# Nanobody mutations against a cyanobacterial magnesium chelatase

The target is magnesium chelatase from Cyanophyceae, possibly a single domain of it.

Target sequence: MVNETFINDPEMRQRLMELNPHSFRRIVGTLLEVNGRGYWETSEENIAQLQELYQVIEDRIEGVSGG

Starting nanobody, numbered sequentially along the chain: EVQLVESGGGLVQPGGSLRLSCAASGRTSSISAMAWFRQAPGQEREFVAGILWDIGVGLYADSVRGRFTNSRDNSKNTLYLQMNSLRAEDTAVYYCAAVLRSLKPITLDEEDMDYWGQGTLVTVSS

Folding the sequences together gives this model.
Amino acid sequence: MVNETFINDPEMRQRLMELNPHSFRRIVGTLLEVNGRGYWETSEENIAQLQELYQVIEDRIEGVSGG
Amino acid sequence: EVQLVESGGGLVQPGGSLRLSCAASGRTSSISAMAWFRQAPGQEREFVAGILWDIGVGLYADSVRGRFTNSRDNSKNTLYLQMNSLRAEDTAVYYCAAVLRSLKPITLDEEDMDYWGQGTLVTVSS
Repeated sequence: MVNETFINDPEMRQRLMELNPHSFRRIVGTLLEVNGRGYWETSEENIAQLQELYQVIEDRIEGVSGG
Repeated sequence: EVQLVESGGGLVQPGGSLRLSCAASGRTSSISAMAWFRQAPGQEREFVAGILWDIGVGLYADSVRGRFTNSRDNSKNTLYLQMNSLRAEDTAVYYCAAVLRSLKPITLDEEDMDYWGQGTLVTVSS
């Protein structure tokens, strides 16, 4: 019903990261925002994965890996 | 420039159904999300439903989830809102809105919409 394919597809996540990490960050951030507002429902596991992914993308954009 | 034109509003009995349309024209490739808002007399405009353009994810306010379904017609560049099981409290002017691409997460706050349609009135008789 909701197209969440990238959350559970490591190859798609990697391709999106390489293609345009800024757009990927916007997509992930938007999903977290609309979930927090109650507009989009998904599992707690998916939310945890999106929160981790958001941080990974942020680190990629800032060029920081492990500090 | 993006232009949005709503249609499909009307008078319907409680429990009935109605389908709204929002035709987008102009630089529609710039759109990152489209949404339906509604405003009842004496109330602020509120989010109803929307779609994230790039990934096709549907969004719904709790009050309409399970009753309203949005969809996109690829061939007509049109967003639809199928409204089922209508109630008196669904009576409002319904607006289509669009958000353009940017680097910031989309909030779906009324203040952050880039373009608005004219609105179409839905009246559910009590």

All structures and outcomes here come from computation, and none has been measured in the laboratory.

## D54L, S102T, L108N

We begin with D54L, S102T and L108N, which together underperform badly in silico. In the parent sequence, our best design so far, Asp54 in CDR2 forms a salt bridge with target Arg26. In CDR3, Ser102 makes a backbone hydrogen bond to that arginine, and Leu108 rests on target Tyr39. The mutant cannot be placed reliably, but losing both a charge pair and a hydrophobic contact is a plausible cause. We keep the parent sequence.

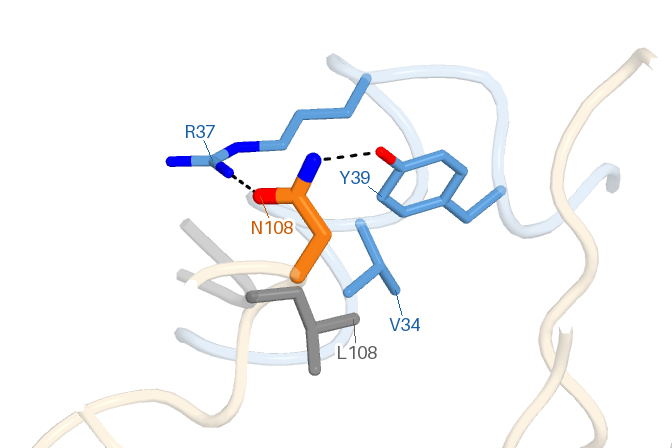
L108N near target Val34, Arg37 and Tyr39, with the old side chain gray, the new one orange and target residues blue. Here and below, any dashes link polar atoms that lie close in one sampled model; a bond that most other predictions lack is treated as absent in the text.

## L52F, L103N, P105R

Combining L52F, L103N and P105R also underperforms by a wide margin. The binder's Leu52 and Pro105 originally lie against target Thr30 and Gly29, while Leu103 only grazes the target. Larger side chains may not fit so close to this helix, though with no dependable pose we cannot check.

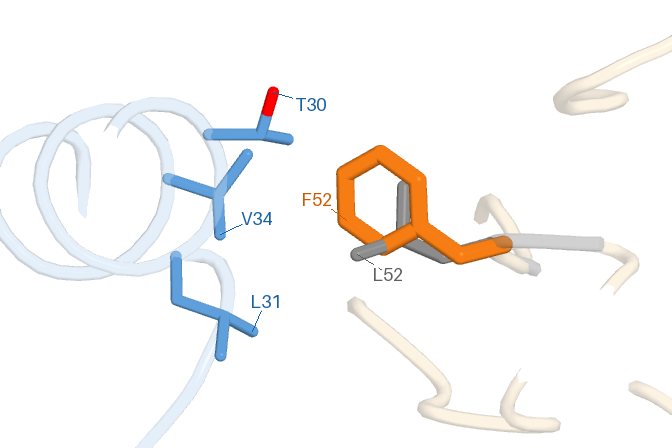
L52F, laid onto the earlier design's pose, near target Thr30, Leu31 and Val34.

## D54E, G56D, L103D

With D54E, G56D and L103D, the mutant outperforms the parent sequence in silico. Glu54 keeps the salt bridge to target Arg26 and adds a backbone hydrogen bond with target Val2, and the binder's Arg101 now leans on Arg26. Neither new aspartate makes a firm contact, although extra negative charge may suit this arginine-rich surface. We carry all three mutations forward.

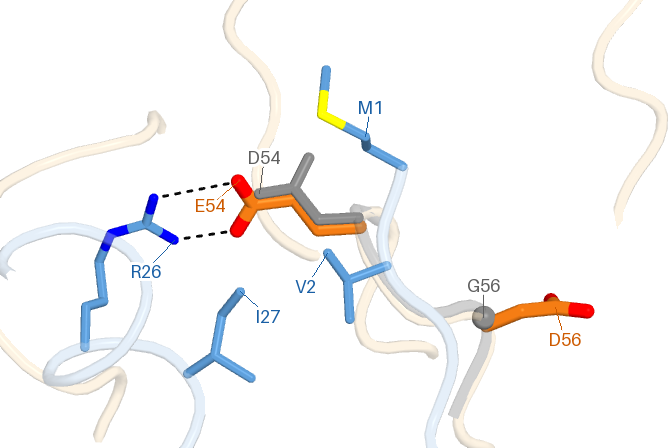
D54E and G56D with target Met1, Val2, Arg26 and Ile27.

## A33L, G58R, R101K

Next come A33L, G58R and R101K, and this mutant outperforms its parent sequence. Lys101 stays against target Arg26 without the close approach of like charges that Arg101 had. Positions 33 and 58 contribute little direct contact. Elsewhere, binder Leu52, Glu54 and Ile55 gain contacts with target Leu31, Ile27 and Arg15, respectively, suggesting that CDR2 sits more snugly. This becomes the parent sequence.

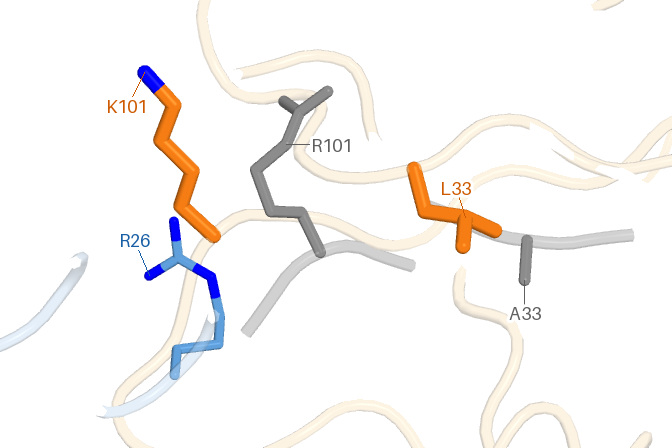
R101K and A33L, shown with target Arg26.

## W53I, R58G, L108P

The mutant carrying W53I, the reversion R58G and L108P outperforms in silico. Where Leu108 touched target Val34 and Tyr39, Pro108 also reaches Arg37, and its ring may steady CDR3. Binder Thr107 trades a backbone hydrogen bond to Arg37 for packing on target Glu33, and Asp56 settles against target Arg15. Positions 53 and 58 have little direct contact, but may share the credit. We adopt all three mutations.

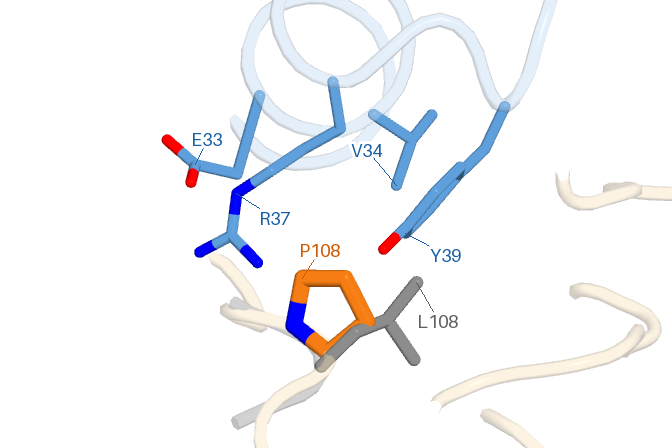
L108P among target Glu33, Val34, Arg37 and Tyr39.

## S32A, L59F, I106L

Together, S32A, L59F and I106L underperform, so the parent sequence stands. Alanine cannot make the hydrogen bond that Ser32 in CDR1 offers target Arg26. Phe59 adds target Tyr39 to its contacts with Val34 and Trp40, and Leu106 shifts its packing from target Thr30 to Arg26. Meanwhile CDR2 loses hold of target Met12 and Arg15, which may outweigh those gains.

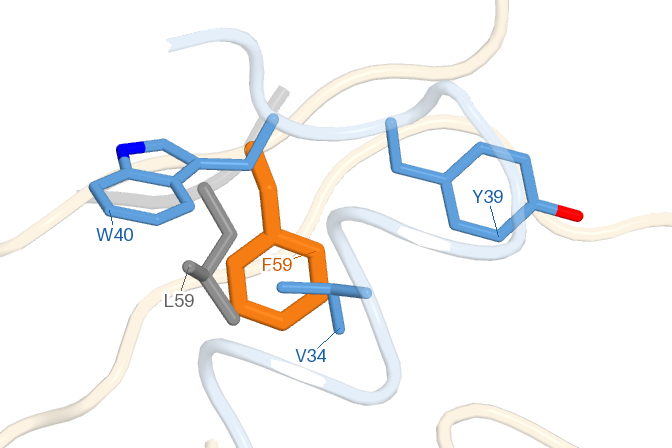
L59F beside target Val34, Tyr39 and Trp40.

## I55H, D56S, K104L

For I55H, D56S and K104L, we see severe underperformance. Binder Ile55 nestles among target Arg15, Leu16, Ile27 and Leu31. Histidine makes a hydrogen bond to the Ile27 backbone but gives up Arg15 and Leu16, probably a poor trade in a largely hydrophobic patch. Ser56 moves from Arg15 to target Met1, and position 104 remains peripheral.

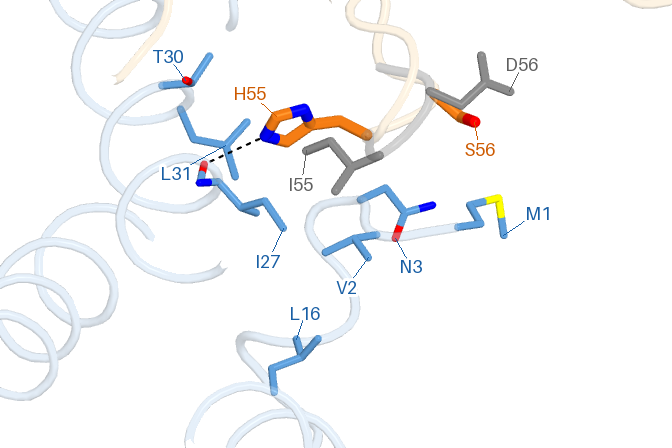
I55H and D56S near target Met1, Leu16, Ile27, Thr30 and Leu31.

## S32R, I55K, I106L

Introducing S32R, I55K and I106L makes the design underperform heavily in silico. Arg32 replaces a hydrogen bond to target Arg26 with a likely repulsion. Lys55 touches only target Phe6 and Ile27, leaving most of isoleucine's patch behind. Leu106 keeps its backbone bond to target Thr30 but loses the packing there.

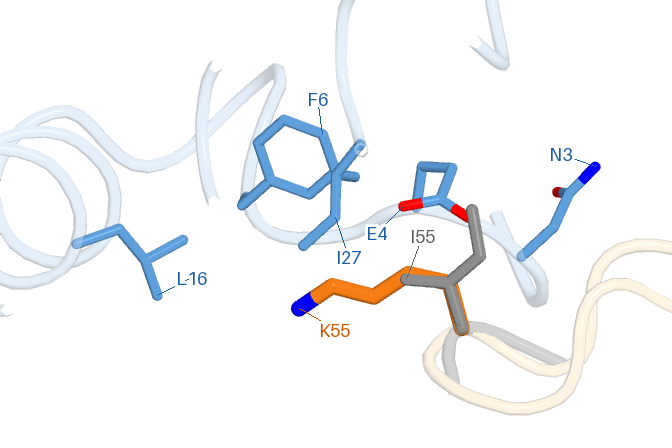
I55K near target Phe6, Leu16 and Ile27, with the old binder laid onto the new pose.

## L52P, E54F, I55L

The trio L52P, E54F and I55L underperforms the parent sequence. Pro52 loses leucine's contacts with target Thr30 and Leu31. Phe54 spreads over target Arg26, Ile27 and Thr30 but cannot form the salt bridge. Leu55 retains only Leu31 of its former partners and picks up target Val2, hinting that shape matters here as well as hydrophobicity.

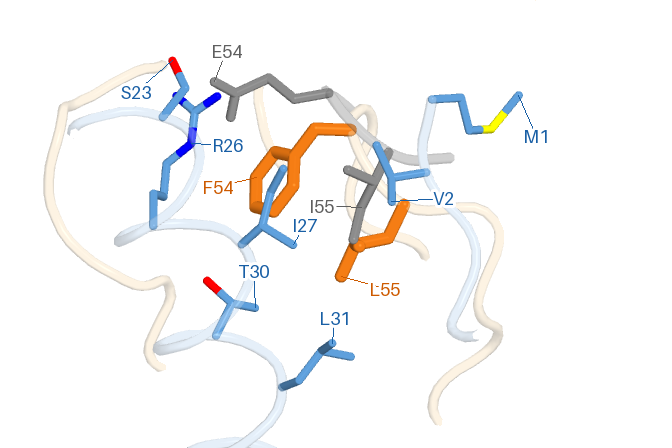
I55L and E54F with target Val2, Arg26, Ile27, Thr30 and Leu31.

## E54L, S102L, D103S

With E54L, S102L and D103S, the mutant underperforms by a long way. Leu54 still touches target Ile27, but the salt bridge to Arg26 is gone. Ser103 loses the hydrogen bonds that Asp103 makes in the parent sequence to target His22 and Arg25, while Leu102 preserves its backbone bond to Arg26. Removing two acids beside this basic stretch is the likely cost.

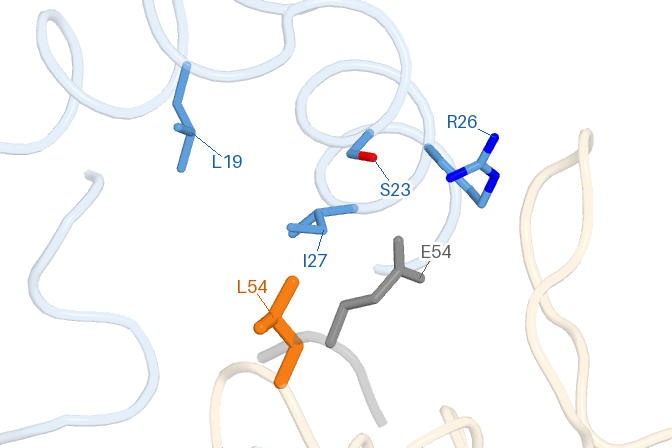
E54L near target Leu19, Ser23, Arg26 and Ile27.

## E54D, S102T, P108L

Now take E54D, S102T and P108L, which strongly underperform in silico. Asp54 and Thr102 preserve their predecessors' interactions with target Arg26. Leu108 loses its packing on target Arg37, although binder Thr107 regains a backbone bond there, and Asp56 leaves target Arg15. These modest changes do not explain so large a drop.

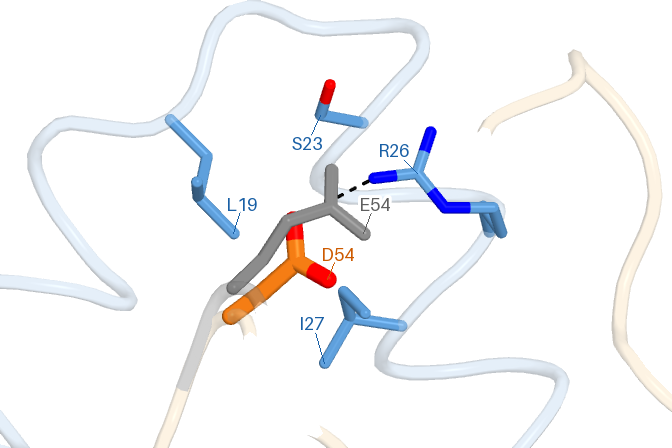
E54D with target Leu19, Ser23, Arg26 and Ile27.

## E54W, K104E, P108L

A mutant with E54W, K104E and P108L underperforms sharply. Trp54 lies on target Ser23 and Ile27, with no charge to pair with Arg26, and Leu108 again misses target Arg37. Glu104 gains a backbone hydrogen bond to Arg26, but binder Ile55 slips off target Arg15 and Leu16, perhaps displaced by its bulky neighbor.

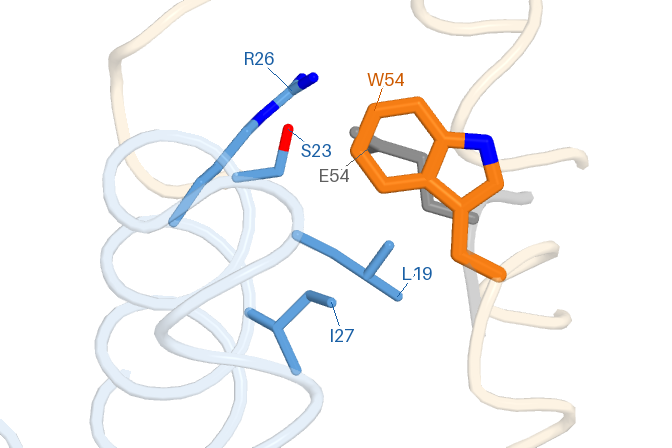
E54W beside target Leu19, Ser23, Arg26 and Ile27.

## D56N, L59V, D109L

Making D56N, L59V and D109L yields a design that underperforms. Asn56 leaves target Arg15, and the shorter Val59 keeps target Val34 but swaps Trp40 for Tyr39. At position 109 in CDR3, a salt bridge with target Arg37 becomes simple packing. Again, lost acids near target arginines may be part of the reason.

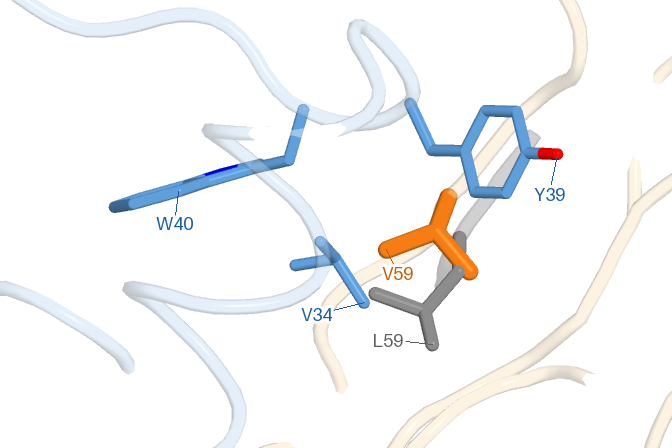
L59V against target Val34, Tyr39 and Trp40.

## I55D, I106L, D109Q

The combination of I55D, I106L and D109Q falls far behind, underperforming in silico. Asp55 brings a charge into the hydrophobic patch and holds on to target Leu31 alone. Gln109 offers target Arg37 a hydrogen bond in place of the salt bridge. Leu106 preserves the contacts with target Thr30, so the other two mutations are the likelier causes.

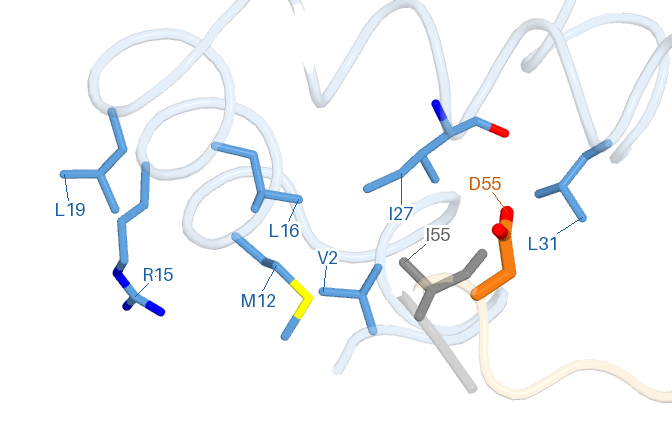
I55D among target Arg15, Leu16, Ile27 and Leu31.

## E54D, D103K, P108L

When E54D, D103K and P108L come together, the mutant greatly underperforms. Asp54 keeps the salt bridge, but Lys103 merely rests on target His22, losing both hydrogen bonds and bringing positive charge near target Arg25. Leu108 loses its packing on target Arg37. Every mutant restoring that leucine has fared poorly, though each also changes Glu54, so we cannot separate their effects.

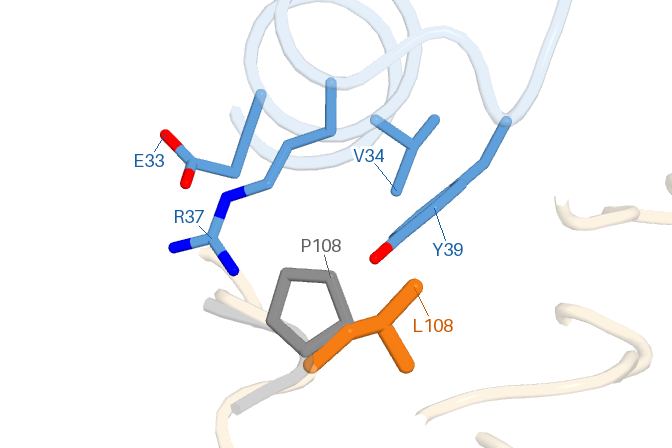
P108L near target Glu33, Val34, Arg37 and Tyr39.

## L52V, D56H, K104S

L52V, D56H and K104S give a mutant that underperforms its parent sequence. Valine appears too short at position 52, just brushing target Thr30 and missing Leu31. His56 leaves target Arg15, and neighboring Ile55 loses target Arg15 and Leu16. Ser104, like the lysine before it, hardly meets the target.

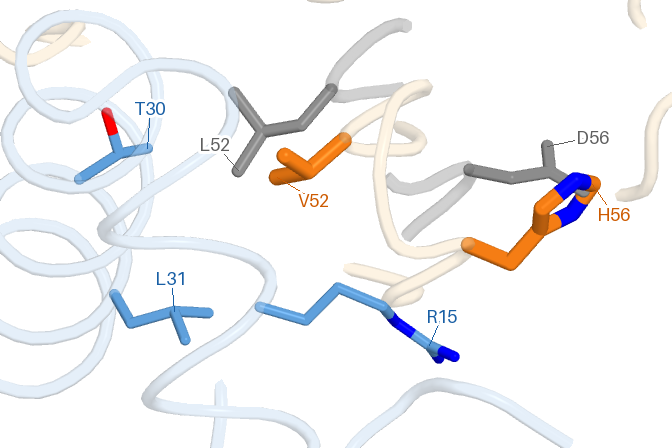
L52V and D56H with target Arg15, Thr30 and Leu31.

## S32G, L59S, D103N

With S32G, L59S and D103N, the design underperforms in silico. Gly32 has no side chain to bond with target Arg26. Ser59 touches target Tyr39 but abandons Val34 and Trp40, which probably need a larger hydrophobic partner. Asn103 keeps the backbone bond to target Arg25 and loses the bond to His22.

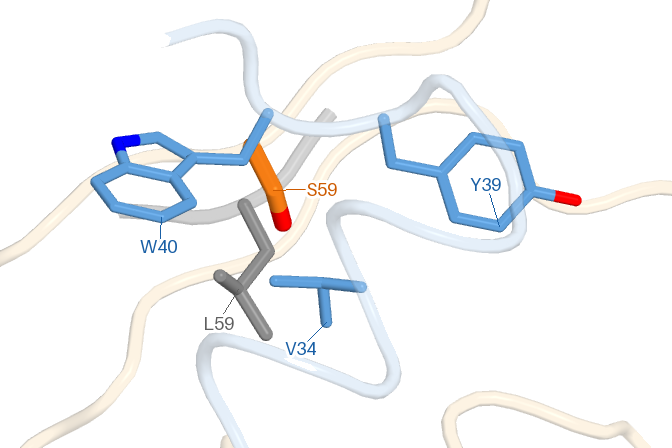
L59S near target Val34, Tyr39 and Trp40.

## What the predictions favor

The best design carries A33L, W53I, D54E, G56D, R101K, L103D and L108P. It far outperforms the starting nanobody in silico, with a confidently predicted interface.

Final sequence: EVQLVESGGGLVQPGGSLRLSCAASGRTSSISLMAWFRQAPGQEREFVAGILIEIDVGLYADSVRGRFTNSRDNSKNTLYLQMNSLRAEDTAVYYCAAVLKSDKPITPDEEDMDYWGQGTLVTVSS

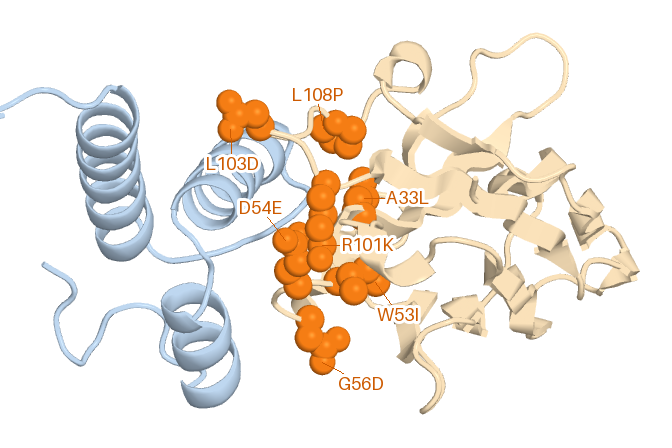
The whole final complex, with the target pale blue, the binder pale orange and side chains that differ from the start as orange spheres.

Mutations always came in groups, so our lessons about single positions are inferences. The predictions favor acidic binder residues facing the target's basic ones: Glu54 at Arg26, Asp56 at Arg15, Asp103 at His22 and Arg25, and Asp109 at Arg37. Binder Ser32 and Ser102 add hydrogen bonds to Arg26.

The hydrophobic patches favor well-fitted aliphatic side chains. Binder Ile55 covers target Leu16, Ile27 and Leu31, with Leu52 and Ile106 on Thr30, Leu59 on Val34 and Trp40, and Pro108 among Val34, Arg37 and Tyr39. The binder's framework completes the interface, with Phe47 and Tyr60 meeting target Tyr39, and Arg65 pairing with target Glu41.

The models argue against polar or charged residues at binder position 55, positive charge at 32 or 103, resizing the leucines at 52 and 59, and giving up the acids that face the target's arginines.